# Mutating a minibinder against a CheY-like chemotaxis protein

The target was a CheY-like chemotaxis protein from Povalibacter, possibly a single domain of it.

Target sequence: MKVLIIDDHAPTRALISTWIRSLATEVREISNGRDGLSVCATFKPDIVTLDLRMRLMDGFDTLQALRAQYPDLHVVIVTQADFPDLRRKAAELGAAFFIPKDELRMLRWYLERELQRRSASVG

Starting binder sequence: SVMEELEERLRAAAEQGDAEAFKETADRLFDYFERRYPSPADAAEEKYQLMKRIVRYEQQLEEVLARQ

Computed backbone of the complex, before any changes:
Amino acid sequence: MKVLIIDDHAPTRALISTWIRSLATEVREISNGRDGLSVCATFKPDIVTLDLRMRLMDGFDTLQALRAQYPDLHVVIVTQADFPDLRRKAAELGAAFFIPKDELRMLRWYLERELQRRSASVG
Amino acid sequence: SVMEELEERLRAAAEQGDAEAFKETADRLFDYFERRYPSPADAAEEKYQLMKRIVRYEQQLEEVLARQ
């Protein structure tokens, strides 16, 4: 399972990577939405974690572009803001799930489950 | 309801330190929810709150196992 982390804050990217590294075959970190969109064409991640608060490009704009270009890609929001309206908007734009940065155990659980589903593809 | 029964079983598995039953029950609970609400936008808040509870029960399980 290949994971791409899109977040413009290096300590946060490192923390996310620490929580998920044992579940991933390859992890790549990108600091902005434009580079993240570009690298998906060659890296071909199974899952993207996306921060909504990035300085260069609105995280929702990045989510919309990812969904438009890669409709089968699982995009999981991992962000500091934790409001129901943000969760609803992210889901409406096609995010697979929403996880606050102070609840990274939820991210680990989500990825463990997704890994099991891919491993159990006998039927 | 099926959801309520599964969540009760999940809580019980955590309290008993039964990691295998916990994992199986948590997977069934989340799968049941996803089958009922297949669109990411449908019941998004409820799905978020459900996972938040599952993770809290998992922390309880880990605390119980640490005492054994």

All structures and outcomes here are model predictions, and none has been checked by experiment.

## A41P

The A41P mutant scored about level with the starting design. In a binder loop, proline lay against the target's Ala91 and Glu92 just as alanine had. The starting design remained the current lead.

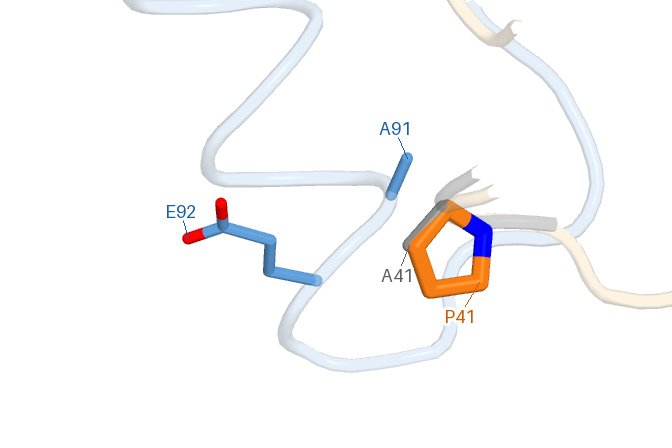
A41P beside target Ala91 and Glu92, with the old side chain in gray, the new one in orange and target residues in blue. In every panel, a dashed line is a polar contact in that particular model; some don't hold up in repeat predictions, and the text doesn't count them.

## E45Y

E45Y was computed to be unfavorable. Glu45, in the binder's third helix, had touched target Pro84 and formed a salt bridge with Arg87. Tyrosine only grazed Arg87, so a charge pair was apparently given up for little in return.

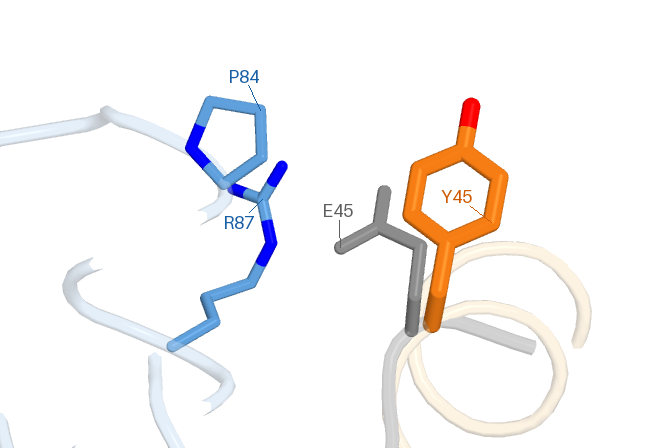
E45Y with target Pro84 and Arg87.

## I54V

I54V came out ahead in the prediction and became the current lead. Valine, one carbon smaller, still rested on target Trp109 from the third helix. Binder Ala26 now reached that tryptophan too, Tyr48 met target Phe98, and Glu58 gained a hydrogen bond to Trp109 while escaping the like charge of target Glu112. Contacts with target Pro84 and Tyr110 were lost. The smaller side chain may have let the binder settle better around the indole ring.

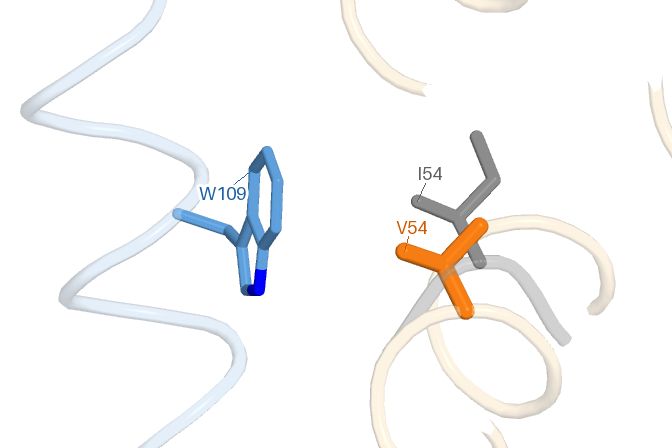
I54V with target Trp109.

## F30G and E34D

The predicted effect of combining F30G and E34D in the second helix was negative. Phe30 had covered target Trp109 and Arg113, whereas glycine hardly reached Arg113. Asp34 preserved the salt bridges to target Arg113 and Arg117, although binder Asp27 lost its own to Arg113. Removing the ring and putting flexible glycine in a helix were plausible costs, but neither mutation was tested alone.

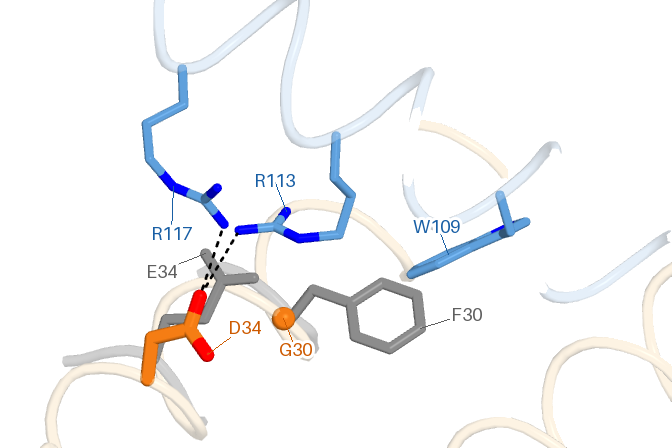
F30G and E34D with target Trp109, Arg113 and Arg117.

## D31E

D31E was far inferior by the score. Asp31, in the second helix, had formed a salt bridge with target Arg113, which the longer glutamate scarcely contacted. Binder Tyr48 also lost target Phe98, while Glu45 regained Pro84. Keeping the charge did not keep the geometry, though these changes did not clearly account for so large a drop.

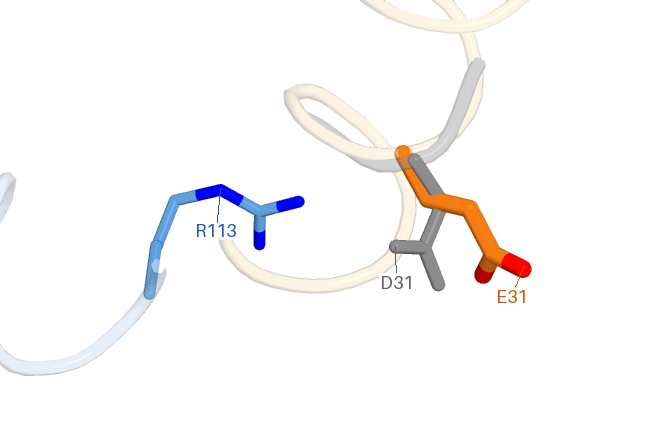
D31E with target Arg113.

## V55D

The V55D mutant fell far behind in the prediction. Val55, in the third helix, had nestled against target Arg105 and Met106. With aspartate, the binder could not be placed reliably, so no new contacts could be read. Burying a charge beside methionine was a likely penalty.

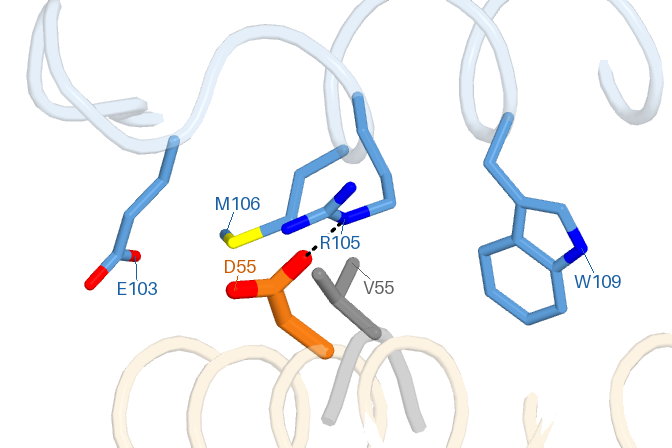
V55D with target Glu103, Arg105, Met106 and Trp109.

## E62L

E62L made essentially no difference to the score, and the current lead stood. Glu62, late in the third helix, had paired with target Arg105, which leucine merely brushed. That salt bridge seemed dispensable.

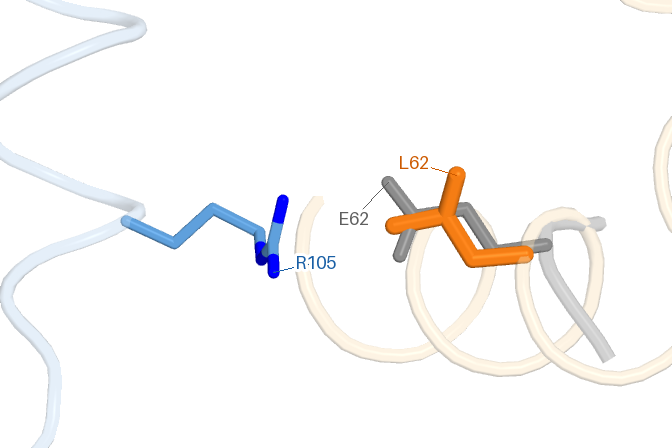
E62L with target Arg105.

## F30Y and D31G

Together, F30Y and D31G were computed to be unfavorable. Tyr30 kept target Trp109 and Arg113, added Tyr110 and Arg117, and hydrogen-bonded to Glu114. Gly31, however, made no stable contact. Binder Glu34 also lost its salt bridge to Arg113, Glu58 left Trp109, and Lys23 came near the like charge of Arg113. These disruptions may have outweighed the tyrosine's wider reach, but the two mutations could not be judged separately.

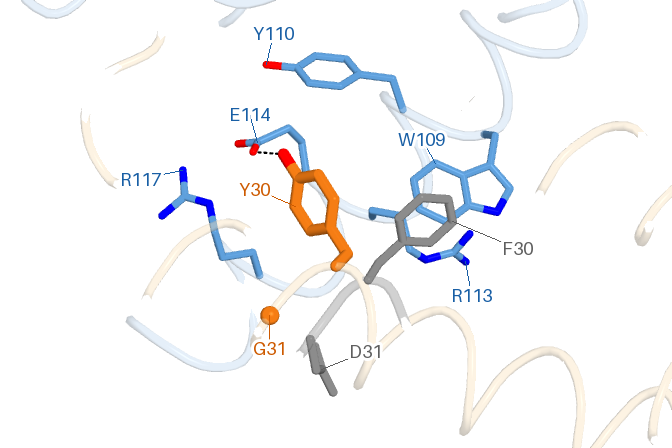
F30Y and D31G with target Trp109, Tyr110, Arg113, Glu114 and Arg117.

## Q59L

The predicted effect of Q59L was neutral, and it was not kept. In the current lead, Gln59 of the third helix only skimmed target Arg105. Leucine leaned on it more fully, but that contact apparently added little.

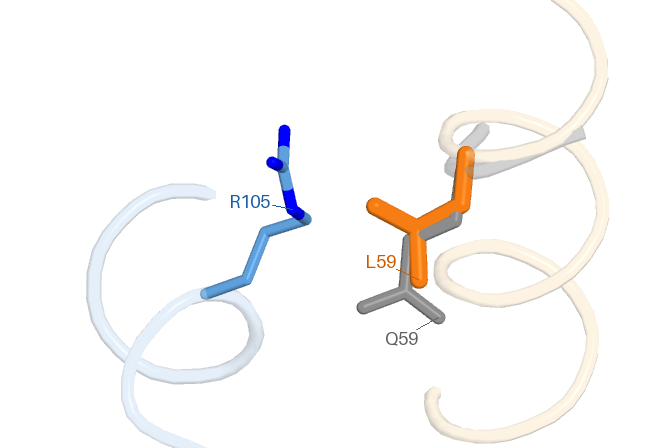
Q59L with target Arg105.

## E62Y

E62Y roughly tied with the current lead and was set aside. Like leucine, tyrosine exchanged the salt bridge with target Arg105 for a glancing touch, again suggesting a permissive position.

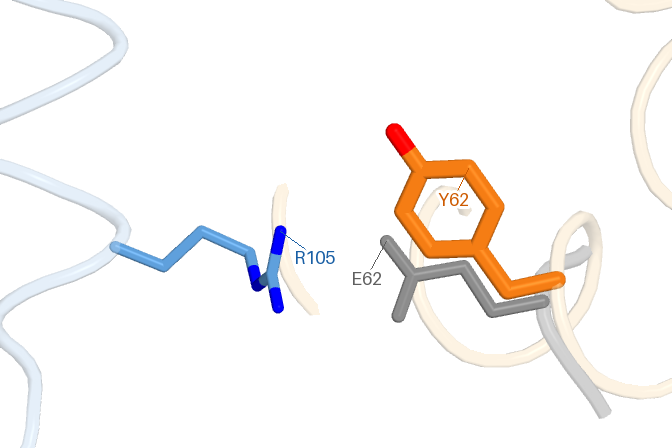
E62Y with target Arg105.

## F22L and E58V

The mutant carrying F22L and E58V was far inferior by the score. In the second helix, Leu22 made fuller contact with target Trp109 than phenylalanine had. Val58, in the third, still touched Trp109 but could make neither glutamate's hydrogen bond to it nor its salt bridge to target Arg105. Binder Tyr48 also lost target Phe98, and a few contacts appeared elsewhere. The missing polar bonds were a plausible cause, although F22L could have contributed.

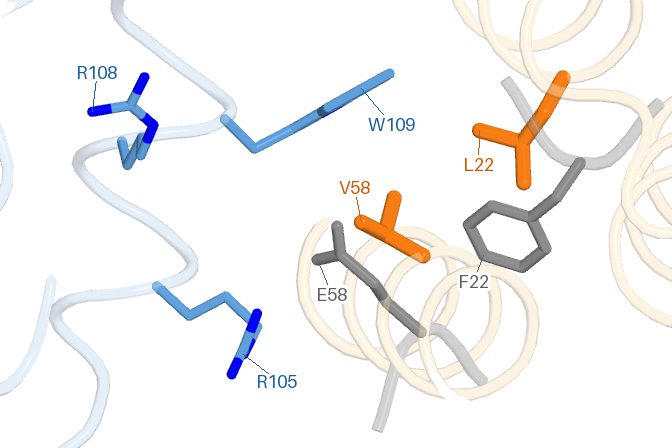
F22L and E58V with target Arg105, Arg108 and Trp109.

## K47R and Y48F

K47R with Y48F was computed to be favorable, and this mutant became the current lead. In the third helix, Arg47 stayed against target Phe97 but avoided the lysine's close approach to positively charged Arg117. Phe48 gave up the hydrogen bond to target Asp82 while keeping Arg87, Phe98, Pro100 and Met106, and binder Lys52 slipped off Met106. Reduced repulsion, a better match to a mostly nonpolar patch, or both might have explained the gain.

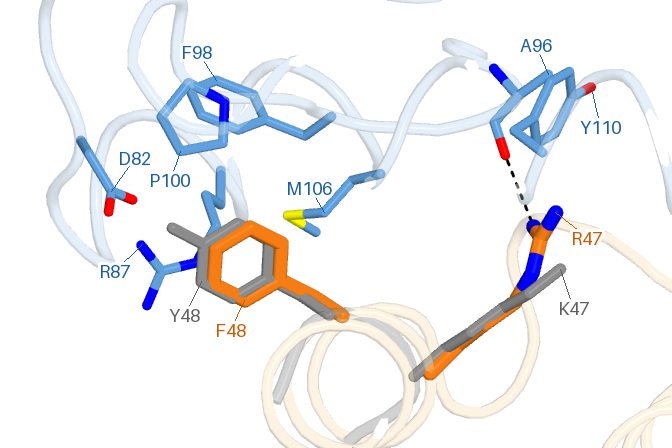
K47R and Y48F with target Asp82, Arg87, Ala96, Phe98, Pro100, Met106 and Tyr110.

## D27F

The predicted effect of D27F was positive, making it the current lead. Asp27, in the second helix, had formed a salt bridge with target Arg113. Phenylalanine instead spread across Trp109, Glu112, Arg113 and Gln116. Binder Lys23 gained a salt bridge to Glu112, and Lys52 returned to Met106. Long polar side chains have nonpolar stems, and covering these was probably worth more than another acid at Arg113, which already had Asp31 and Glu34.

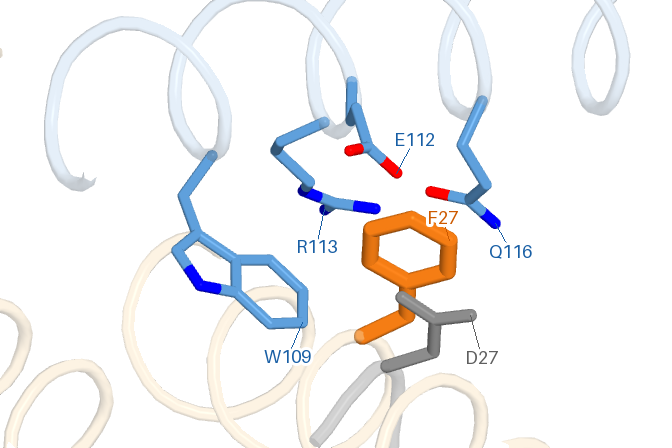
D27F with target Trp109, Glu112, Arg113 and Gln116.

## E62D

E62D left the prediction about where it was and was not adopted. The shorter acid retained the salt bridge to target Arg105, at a position that had already seemed indifferent to it.

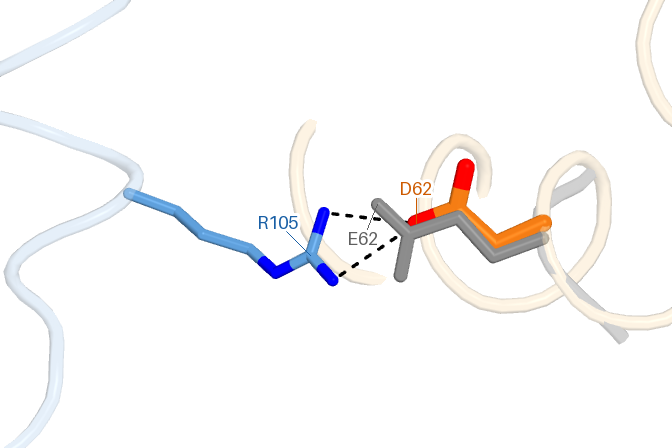
E62D with target Arg105.

## F27L

F27L was on a par with the current lead by the score, so Phe27 stayed. Leucine covered the same target residues, while binder Asp31 and Glu34 drew against Arg113. This suggested that nonpolar bulk mattered here more than aromaticity.

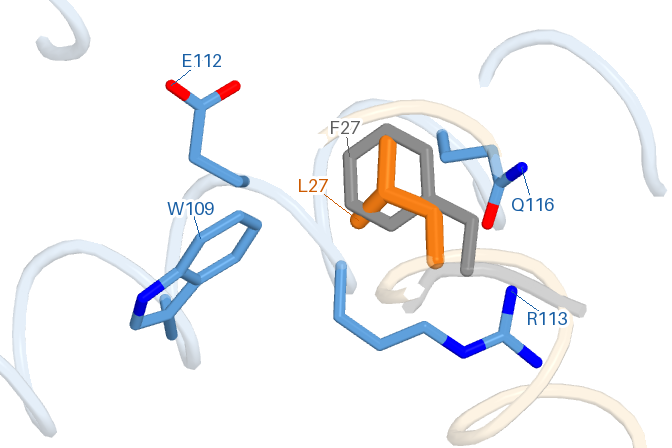
F27L with target Trp109, Glu112, Arg113 and Gln116.

## V54A

V54A came out behind in the prediction. Alanine still touched target Trp109, and binder Val55 now did too, but Lys23 and Phe27 lost that ring, and the salt bridge from Lys23 to target Glu112 broke. With isoleucine apparently too large and alanine too small, valine seemed to set the best spacing.

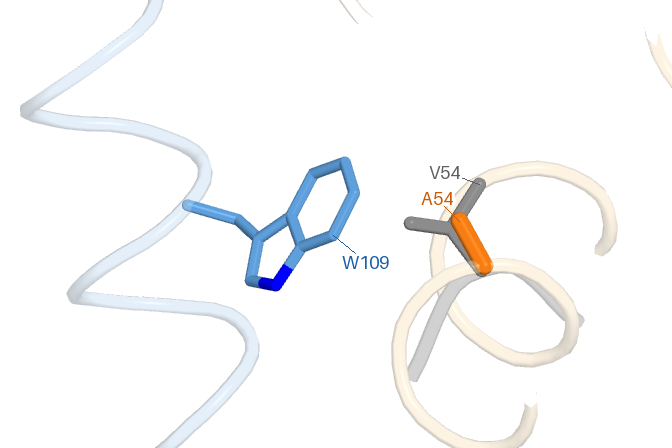
V54A with target Trp109.

## D31Q

D31Q was computed to be about neutral and was not carried forward. Glutamine lost the salt bridge and had only marginal contact with target Arg113. Glutamate had done the same at a large cost, so that loss alone could not explain both outcomes. The lead had since changed, including Phe27 beside Arg113, which may have made this position more tolerant.

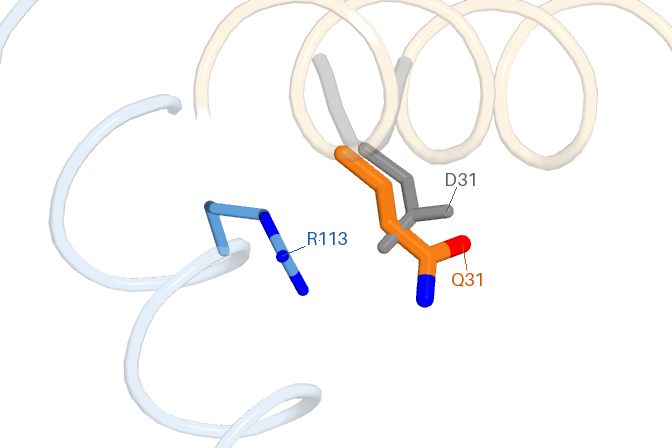
D31Q with target Arg113.

## E58W

The E58W mutant was inferior by the score. Glu58 had formed salt bridges with target Arg105 and Arg108 and a hydrogen bond with Trp109. Tryptophan kept only nonpolar contact with Trp109. Despite small gains elsewhere, binder Lys23 and Phe30 lost Trp109, and Lys52 lost target Met106. The large ring probably disturbed its neighbors as well as removing a well-placed charge.

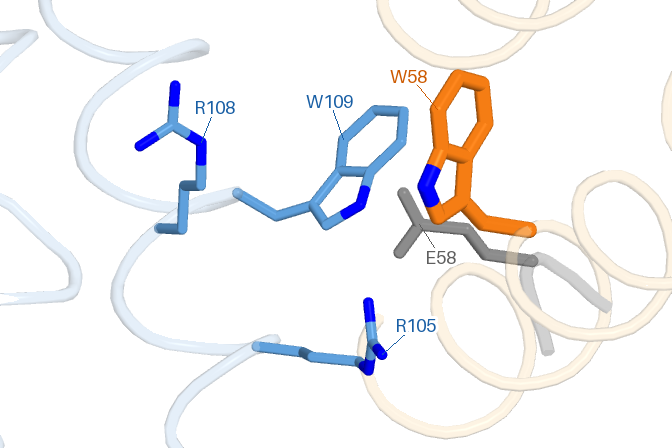
E58W with target Arg105, Arg108 and Trp109.

## The final design

The best design carried D27F, K47R, Y48F and I54V. It was far superior to the start by the score, and its interface was predicted with confidence.

Final binder sequence: SVMEELEERLRAAAEQGDAEAFKETAFRLFDYFERRYPSPADAAEERFQLMKRVVRYEQQLEEVLARQ

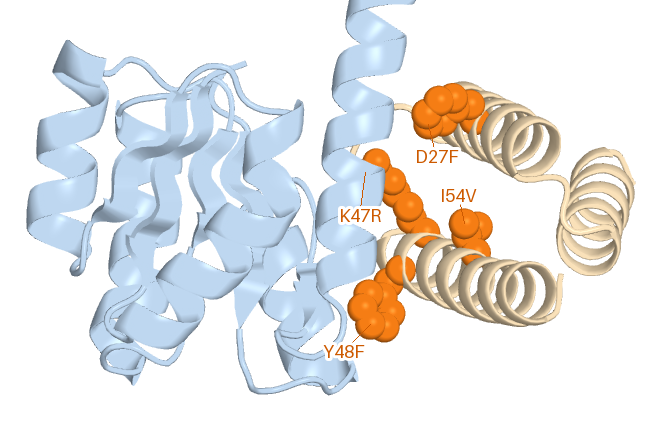
The final complex, with the target in pale blue, the binder in pale orange and side chains that differ from the start as orange spheres.

## What the target wants from a binder

The predictions favored a snug, largely nonpolar enclosure of target Trp109, built from both the second and third binder helices. It took phenylalanine or leucine at position 27 and valine at 54, supported by Phe30 and Met51. Nearby, binder Val55 and Phe48 covered the patch around target Met106, with Arg47 against Phe97, although the mutations at 47 and 48 were assessed only together.

Among the charges, the predictions favored binder Glu58 between target Arg105, Arg108 and Trp109, and Glu45 opposite Arg87. Asp31 and Glu34 met target Arg113, though glutamine served equally at 31 in the final background. Binder positions 41, 59 and 62 tolerated every replacement tried.

The predictions argued against aspartate at 55, glutamate at 31, alanine at 54 and bulky aromatics in place of the acids at 45 and 58. Both double mutants that put glycine into the second helix also fared worse.